Nanobody variants against a bacterial phenylacetic acid degradation protein

Target, the phenylacetic acid degradation protein: MDGSGFFAKIVRGELPQAPIATLLGWKFVDFDAEQQVIKVEMQARPEFLNPAGLIHGGMLAAMLDETLSPALAATLGPGEFAPTLEIKVNFVSPAKVGRIFGTGRIVSRGRSICFLEGQLHDEQATLLATGSATSKIGRSR

Starting nanobody (VHH): QLQLVESGGGLVQAGGSMRLSCAASRNSFIDVMGWHRQAPGKQRELVAKILYDSTYYADSVKGRFTISRDNTKNTVYLQMNSLKVEDTAVYYCAAQPFPSPDLYWGQGTQVTVSS

Structure prediction before any mutation:
């Protein structure tokens, strides 16, 4: 992890996390630098329920994006940013209110295009969703 | 390829304790690890599983069994206390290697609880 990047500062508490991370109850758990795998925890909130009493798929997609994006962000230097260009999610099992665990990694990183993959599990270790994303690394002007 | 190696099974008297271990291949990142068991003539059933600091136990073993994990060794443990004759089974290590959605299984280790 680049210690000078904004993500490292957020993990150390030197910068505030984004409002979306706060909404999702996002928490850094671990980063395995050797395998380039990030682990995060989030909270599926009652406000995310659909009429059937299950977590809305769009909110699971947001949780997965907040799992995959930090895997790339952990490698960014000063002035770099990496917006998501595409995210695809397969919803495997219904999700309920409670703790959600995200695992994500960089699959491949070219000069500016990065491919990521990840999964979400609930606190009973049930696989909730799998997904992949494409991100582009840029620099602020 | 993921390889799972169980150890620690054997014969124990009812009321006794036993600890099972299962080591996974070092090259694999494993999301979920756990233990299942299959008694003679019965279907394989979940005993316990662990993801991060979150654990799950079958009702029949709650309070008696404890699952734990050492991620630096890719190893999961099952501490079995207050063993009953009904706990006699082949115990299988199970793991979900990221990014696969599938469970992979060890070869199993026999646990026999005598009265």
């Amino acid at each position: 992890m680049d210690g000078s990047g904004f993500f490292a500062k957020i993990v150390r508490g030197e910068l505030p996390q984004a409002p979306i991370a706060t909404l999702l109850g996002w928490k850094f758990v671990d980063f395995d630098a050797e395998q380039q795998v990030i682990k995060v925890e989030m909270q599926a909130r009652p406000e995310f329920l659909n009429p059937a009493g299950l977590i809305h798929g769009g909110m699971l997609a947001a949780m997965l994006d907040e799992t995959l994006s930090p895997a790339l962000a952990a490698t960014l230097g000063p002035g770099e940013f990496a917006p998501t260009l595409e995210i695809k999610v397969n919803f495997v099992s219904p999700a309920k209110v409670g703790r959600i665990f995200g695992t994500g990694r960089i699959v491949s990183r070219g000069r500016s295009i990065c491919f990521l993959e990840g999964q979400l599990h609930d606190e009973q270790a049930t696989l909730l969703a799998t997904g992949s994303a494409t991100s582009k690394i840029g620099r602020s002007r | 390829q993921l390889q799972l190696v169980e150890s620690g099974g054997g014969l124990v008297q009812a009321g006794g304790s036993m600890r099972l271990s299962c080591a996974a291949s070092r090259n694999s990142f494993i999301d979920v690890m756990g233990w299942h068991r299959q008694a003679p003539g019965k279907q394989r059933e979940l005993v316990a599983k662990i993801l991060y600091d979150s654990t799950y136990y079958a009702d029949s073993v709650k309070g008696r069994f404890t699952i734990s994990r050492d991620n630096t060794k890719n190893t999961v443990y099952l501490q079995m206390n207050s063993l009953k004759v009904e706990d006699t089974a082949v115990y299988y290590c199970a793991a979900q290697p990221f990014p696969s959605p599938d469970l992979y299984w060890g070869q199993g280790t026999q646990v026999t609880v005598s009265s």

The site spans target strands bearing K39, F101, T103, R105, E117 to Q119 and H121, together with the loop from D122 to L127. All three of the nanobody's binding loops, CDR1 to CDR3, reach it. Residues are numbered sequentially along each chain, not by an antibody scheme, and belong to the binder unless marked as the target's. None of these nanobodies has been made or assayed; all structures and outcomes are computed.

1. Against the target, the variant with F to R at position 29 is predicted to perform worse than the starting design. In CDR1, F29 rests against target Q35, V37 and K39, whereas arginine only grazes the first two. Elsewhere, S54 loses its hydrogen bond to the backbone of target E123. A flexible cation is probably a poor substitute for a ring beside a valine and a lysine.

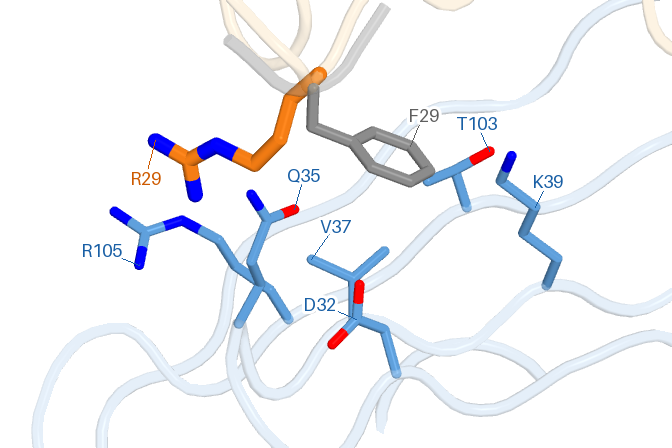
F to R at position 29 near target Q35, V37 and K39, with the old side chain gray, the new one orange and target residues blue. Each close-up shows one of several predicted models, with close polar atoms joined by dashes; the text counts only contacts that most of the models share.

2. As for D to N at position 53 with S to K at position 54, the modelled binder holds the target more loosely. In CDR2 of the current lead, D53 forms a salt bridge with target R99, while S54 touches target F101 and hydrogen-bonds to the backbone of target E123. The variant cannot be placed reliably, but removing an acid and adding a base near an arginine plausibly turns attraction into repulsion.

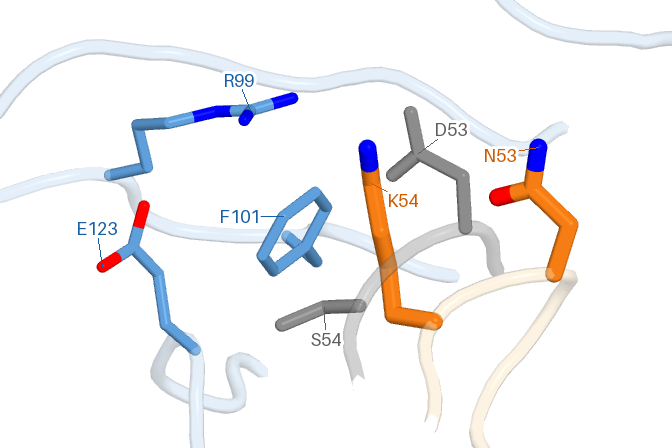
D to N at position 53 and S to K at position 54, with target R99, F101 and E123.

3. With D to R at position 31 and F to N at position 98, predicted affinity falls sharply. D31 ordinarily hydrogen-bonds to target T103, and F98 in CDR3 lies across two target strands, covering T103 to R105 and E117 to Q119. The new contacts are uncertain. A small amide is unlikely to replace that broad ring, though the charge reversal may also contribute.

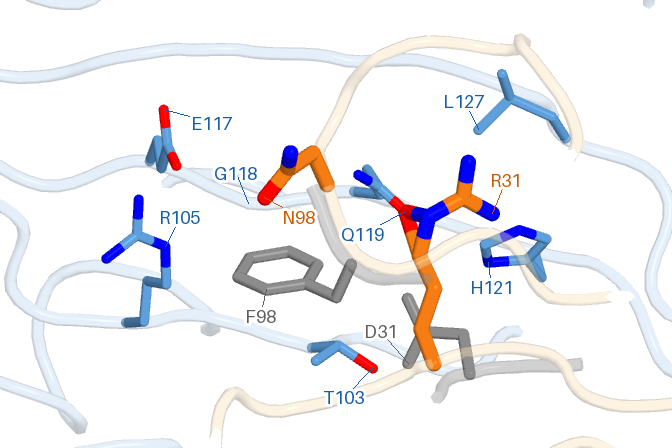
D to R at position 31 and F to N at position 98, with target T103, R105, E117, Q119 and H121.

4. The computed consequence of V to N at position 32 and P to R at position 99 is greatly weakened binding. V32 sits against target H121 and A125, while P99 meets target E117 and makes a main-chain hydrogen bond to target Q119. No dependable pose emerges, so it is only an inference that these positions prefer nonpolar side chains.

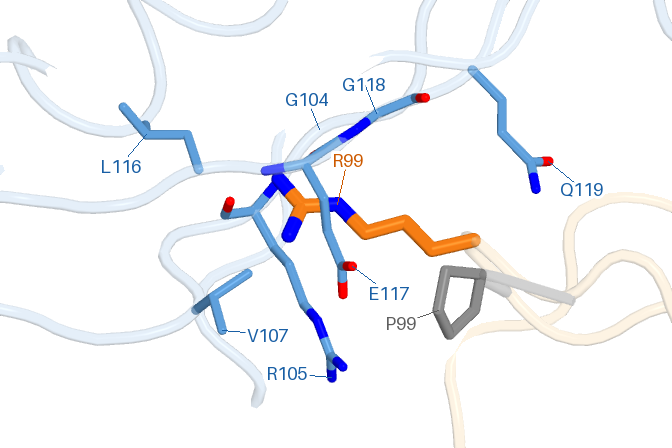
P to R at position 99, laid onto the earlier design's pose near target R105, E117 and Q119.

5. The variant with N to S at position 27 and Y to P at position 52 is predicted to perform far worse than the current lead. N27 merely brushes target Q35, but Y52 lies against target V29, K39 and F101 and hydrogen-bonds to target T103 and the G102 backbone. Proline offers neither an aromatic ring nor a hydroxyl, which makes it the likelier cause, although the mutations are not separated and the variant's placement is uncertain.

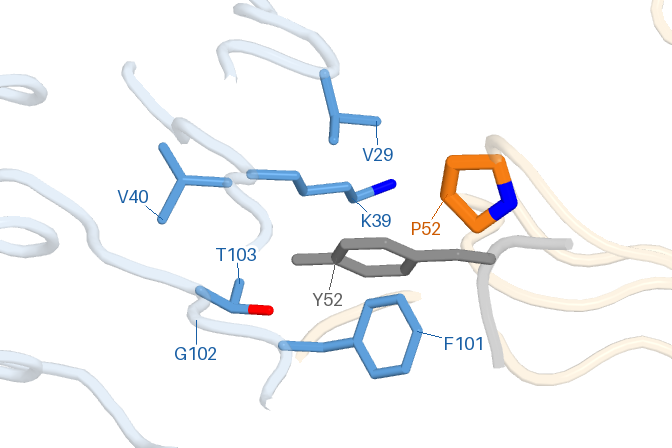
Y to P at position 52, with target V29, K39, F101, G102 and T103.

6. With Y to T at position 56, the binder is expected to hold the target about as tightly as the current lead. Y56 leans on target Q124, while the shorter threonine scarcely reaches target E123 and Q124. The ring's contact therefore seems to contribute little. The starting design remains the lead.

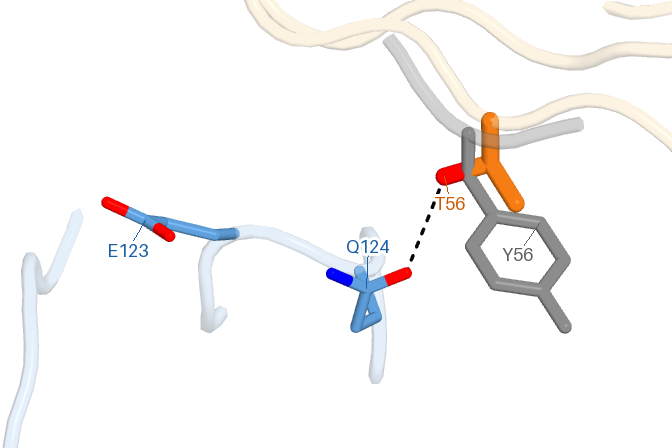
Y to T at position 56, beside target E123 and Q124.

7. With Q to S at position 96 and F to N at position 98, computed affinity falls steeply. Q96 hydrogen-bonds to target Q119 and H121, a span that serine may be too short to cover, and the ring of F98 is again removed from the strands. The variant has no trustworthy pose. Both variants carrying N98 fare badly, which points to the ring without isolating its effect.

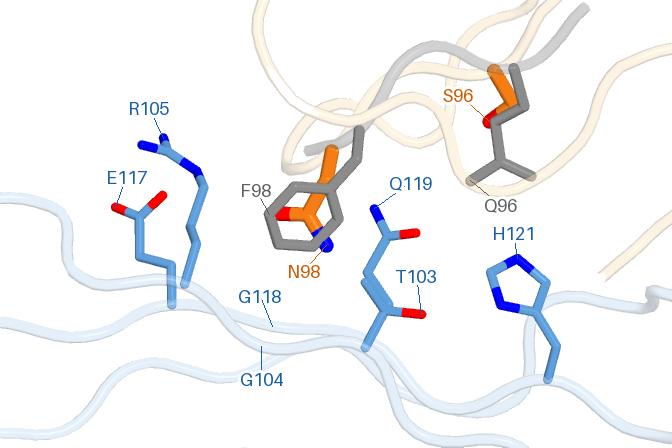
Q to S at position 96 and F to N at position 98, with target T103, R105, E117, Q119 and H121.

8. The predicted consequence of S to N at position 54 and P to L at position 99 is strengthened binding. N54 keeps the contact with target F101 and the hydrogen bond to the target E123 backbone. L99 preserves the main-chain bond to target Q119 and extends beyond target E117 to G118 and T130. Nearby, D31 gains a hydrogen bond to target Q119 but leaves target H121, Q96 meets target L127, and F29 withdraws from target Q35 and K39. Leucine's wider coverage is a plausible reason, though either mutation may contribute. This variant becomes the current lead.

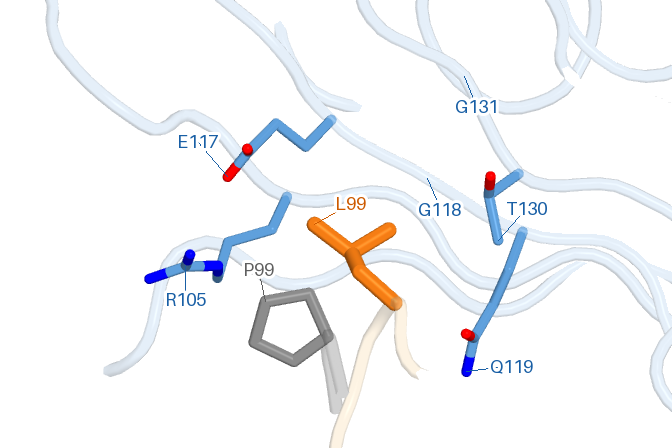
P to L at position 99, with target E117, G118, Q119 and T130.

9. Against the target, the variant with V to W at position 32 and N to L at position 54 is modelled as far worse than the current lead. Its geometry is unresolved. Tryptophan may be too large for the space V32 occupies by target H121 and A125, and leucine has no polar group to offer the backbone of target E123.

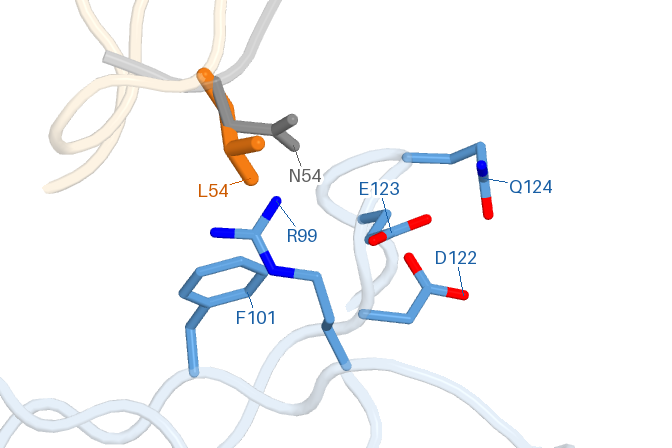
N to L at position 54, with target R99, F101 and E123.

10. As for F to R at position 29 with Y to T at position 52, predicted binding is much looser. In the current lead, F29 touches target V37 and T103, while Y52 contacts target K39 and F101 and hydrogen-bonds to target G102 and T103. No reliable pose shows what replaces these contacts. Threonine retains a hydroxyl but probably lacks the reach, and R29 has already proved unfavorable alone in the starting design.

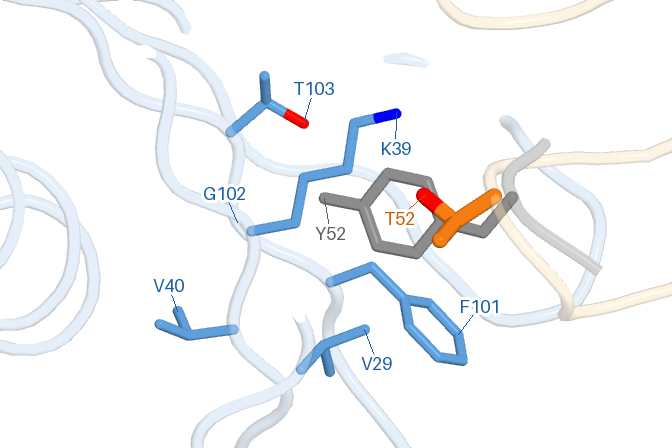
Y to T at position 52, with target K39, F101, G102 and T103.

11. With Y to I at position 52 and F to W at position 98, expected affinity falls. I52 keeps only the contact with target K39, giving up target F101 and the tyrosine's hydrogen bonds. W98 covers the same residues as phenylalanine and adds a hydrogen bond to target E117. D53 gains a salt bridge to target K39, and CDR1 picks up target Q35 and V37, but F29 and D31 lose target T103. The losses around that threonine appear to outweigh the gains.

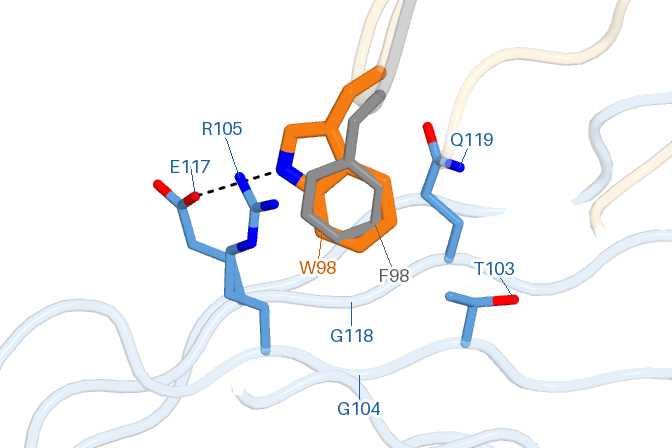
F to W at position 98, with target T103, R105, E117 and Q119.

12. The modelled consequence of D to G at position 31 and P to A at position 101 is much weaker binding. Glycine removes a side chain from a position that hydrogen-bonds to target T103 and Q119, whereas P101 only skims target V92 and L127. Both mutations could also make their loops more flexible, but the variant's pose is too uncertain to say.

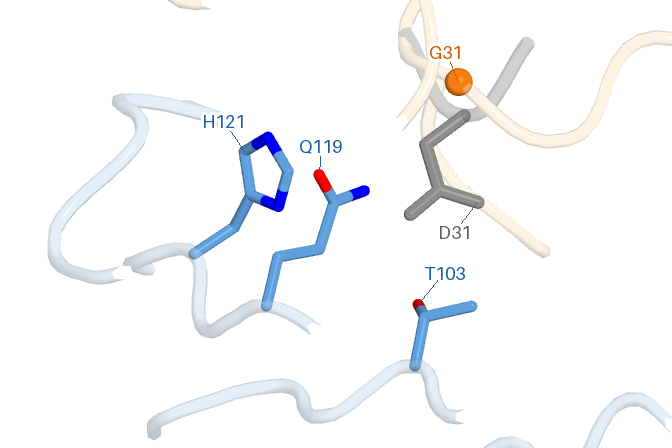
D to G at position 31, with target T103, Q119 and H121.

13. The variant with Y to N at position 56 and Q to E at position 96 is predicted to perform far worse than the current lead. Y56 contacts target Q124, and Q96 hydrogen-bonds to target H121 while resting on target L127. Placing a charge against that leucine may be costly, but no secure pose supports this, and N56 may be responsible as well.

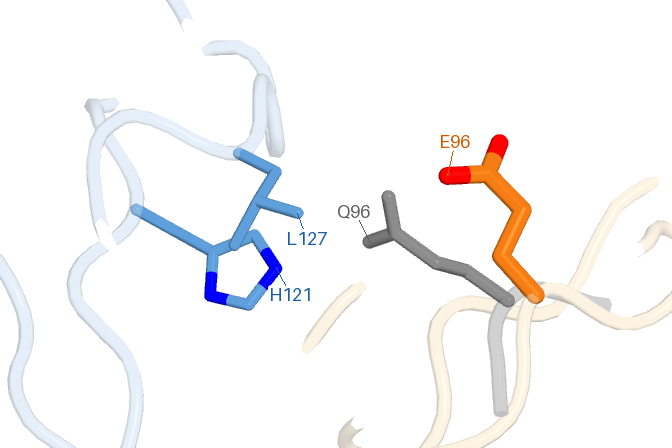
Q to E at position 96, with target H121 and L127.

14. Given Y to N at position 56 and L to F at position 99, the binder is expected to hold the target far more loosely. N56 still touches target Q124 and adds a hydrogen bond to the target E123 backbone, while F99 reproduces the leucine's contacts. Q96 loses target L127, and D31 regains target H121. These small changes do not explain so large a decline.

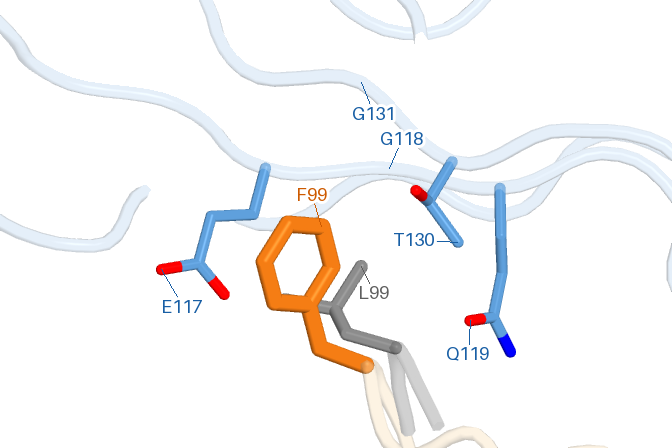
L to F at position 99, with target E117, G118, Q119 and T130.

15. With S to I at position 28, predicted affinity rises greatly. Neither residue makes a steady contact with the target, yet the pose shifts. I30 meets target V37, K49 hydrogen-bonds to target T126, and Y52 reaches target H121. In exchange, F29 leaves target V37 and T103, and D31 loses its bond to target T103. The effect is presumably indirect, perhaps because the branched side chain changes the preferred shape of CDR1. This variant becomes the current lead.

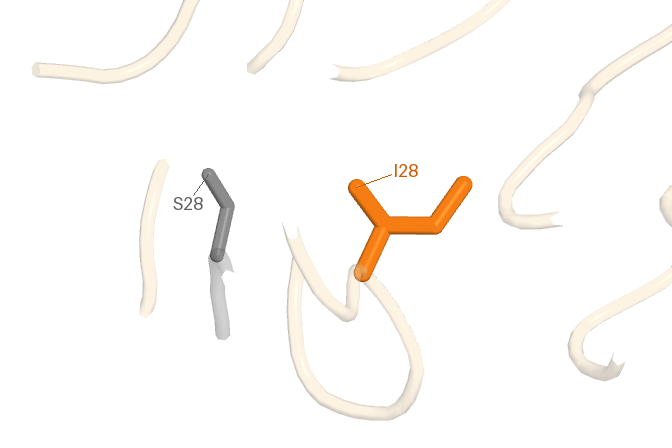
S to I at position 28, with the old binder laid onto the new pose.

16. The computed consequence of F to N at position 29 and V to I at position 32 is strengthened binding. By now F29 only grazes target Q35, so little is given up when N29 makes no lasting contact. V32 hardly reaches target A125, whereas isoleucine, one carbon larger, settles against both target A125 and L127. That closer nonpolar fit may explain the gain, although the mutations are not tested separately. Both pass into the current lead.

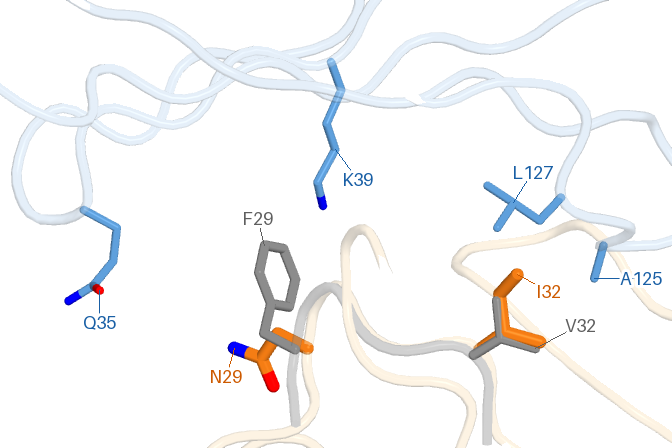
F to N at position 29 and V to I at position 32, with target Q35, K39, A125 and L127.

17. Against the target, the variant with I to V at position 32 and F to W at position 98 is predicted to perform far worse than the current lead. V32 touches target H121 in place of A125 and L127. W98 keeps the strand contacts, adds target G104 and again hydrogen-bonds to target E117. Meanwhile Y52 and N54 lose their hold on target H121, including the N54 hydrogen bond. The shorter valine, the bulkier ring or both may disturb how CDR2 is seated.

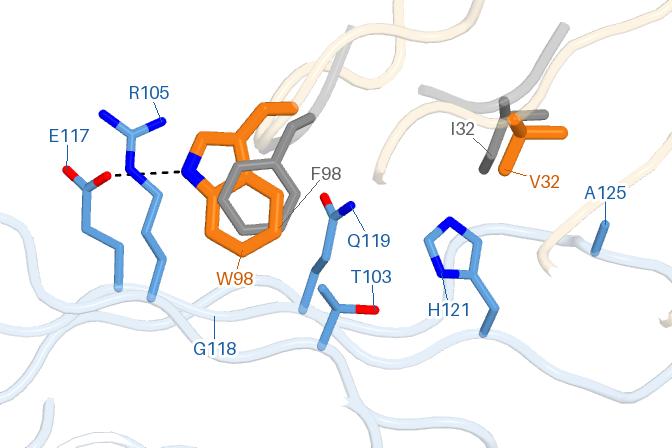
I to V at position 32 and F to W at position 98, with target T103, E117, Q119, H121 and A125.

The best design is variant 16, predicted to bind far better than the start, with a confidently modelled interface. It carries S to I at position 28, F to N at 29, V to I at 32, S to N at 54 and P to L at 99.

Its sequence: QLQLVESGGGLVQAGGSMRLSCAASRNINIDIMGWHRQAPGKQRELVAKILYDNTYYADSVKGRFTISRDNTKNTVYLQMNSLKVEDTAVYYCAAQPFLSPDLYWGQGTQVTVSS

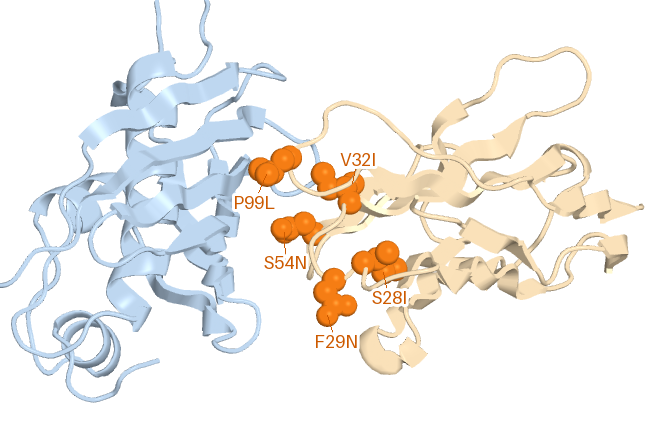
The final complex, with the target pale blue, the binder pale orange and side chains that differ from the start as orange spheres.

The predictions favor a binder that covers the target's strands with aromatic and aliphatic side chains. Phenylalanine at 98 spans target T103, R105 and E117 to Q119, and leucine at 99 extends the patch to target T130 while its main chain bonds to target Q119. Tyrosine at 52 supplies both a ring against target K39 and H121 and a hydrogen bond to target T103.

Toward the target's loop, they favor a medium-sized nonpolar residue, isoleucine, at 32, supported by Q96 against target L127 and by hydrogen bonds from N54 to target H121 and from K49 to target T126. Isoleucine at 28 helps without steadily touching the target. Position 56 accepts threonine in the starting design, and position 29 can do without its ring once the pose has shifted.

The predictions disfavor arginine at 29 and every variant that replaces Y52 or F98, even when tryptophan at 98 adds a hydrogen bond. They also disfavor variants with new or reversed charges at 31, 54, 96 or 99, tryptophan or asparagine at 32, or asparagine at 56. Apart from arginine at 29, these cautions rest on paired mutations and apply most firmly to the combinations tried.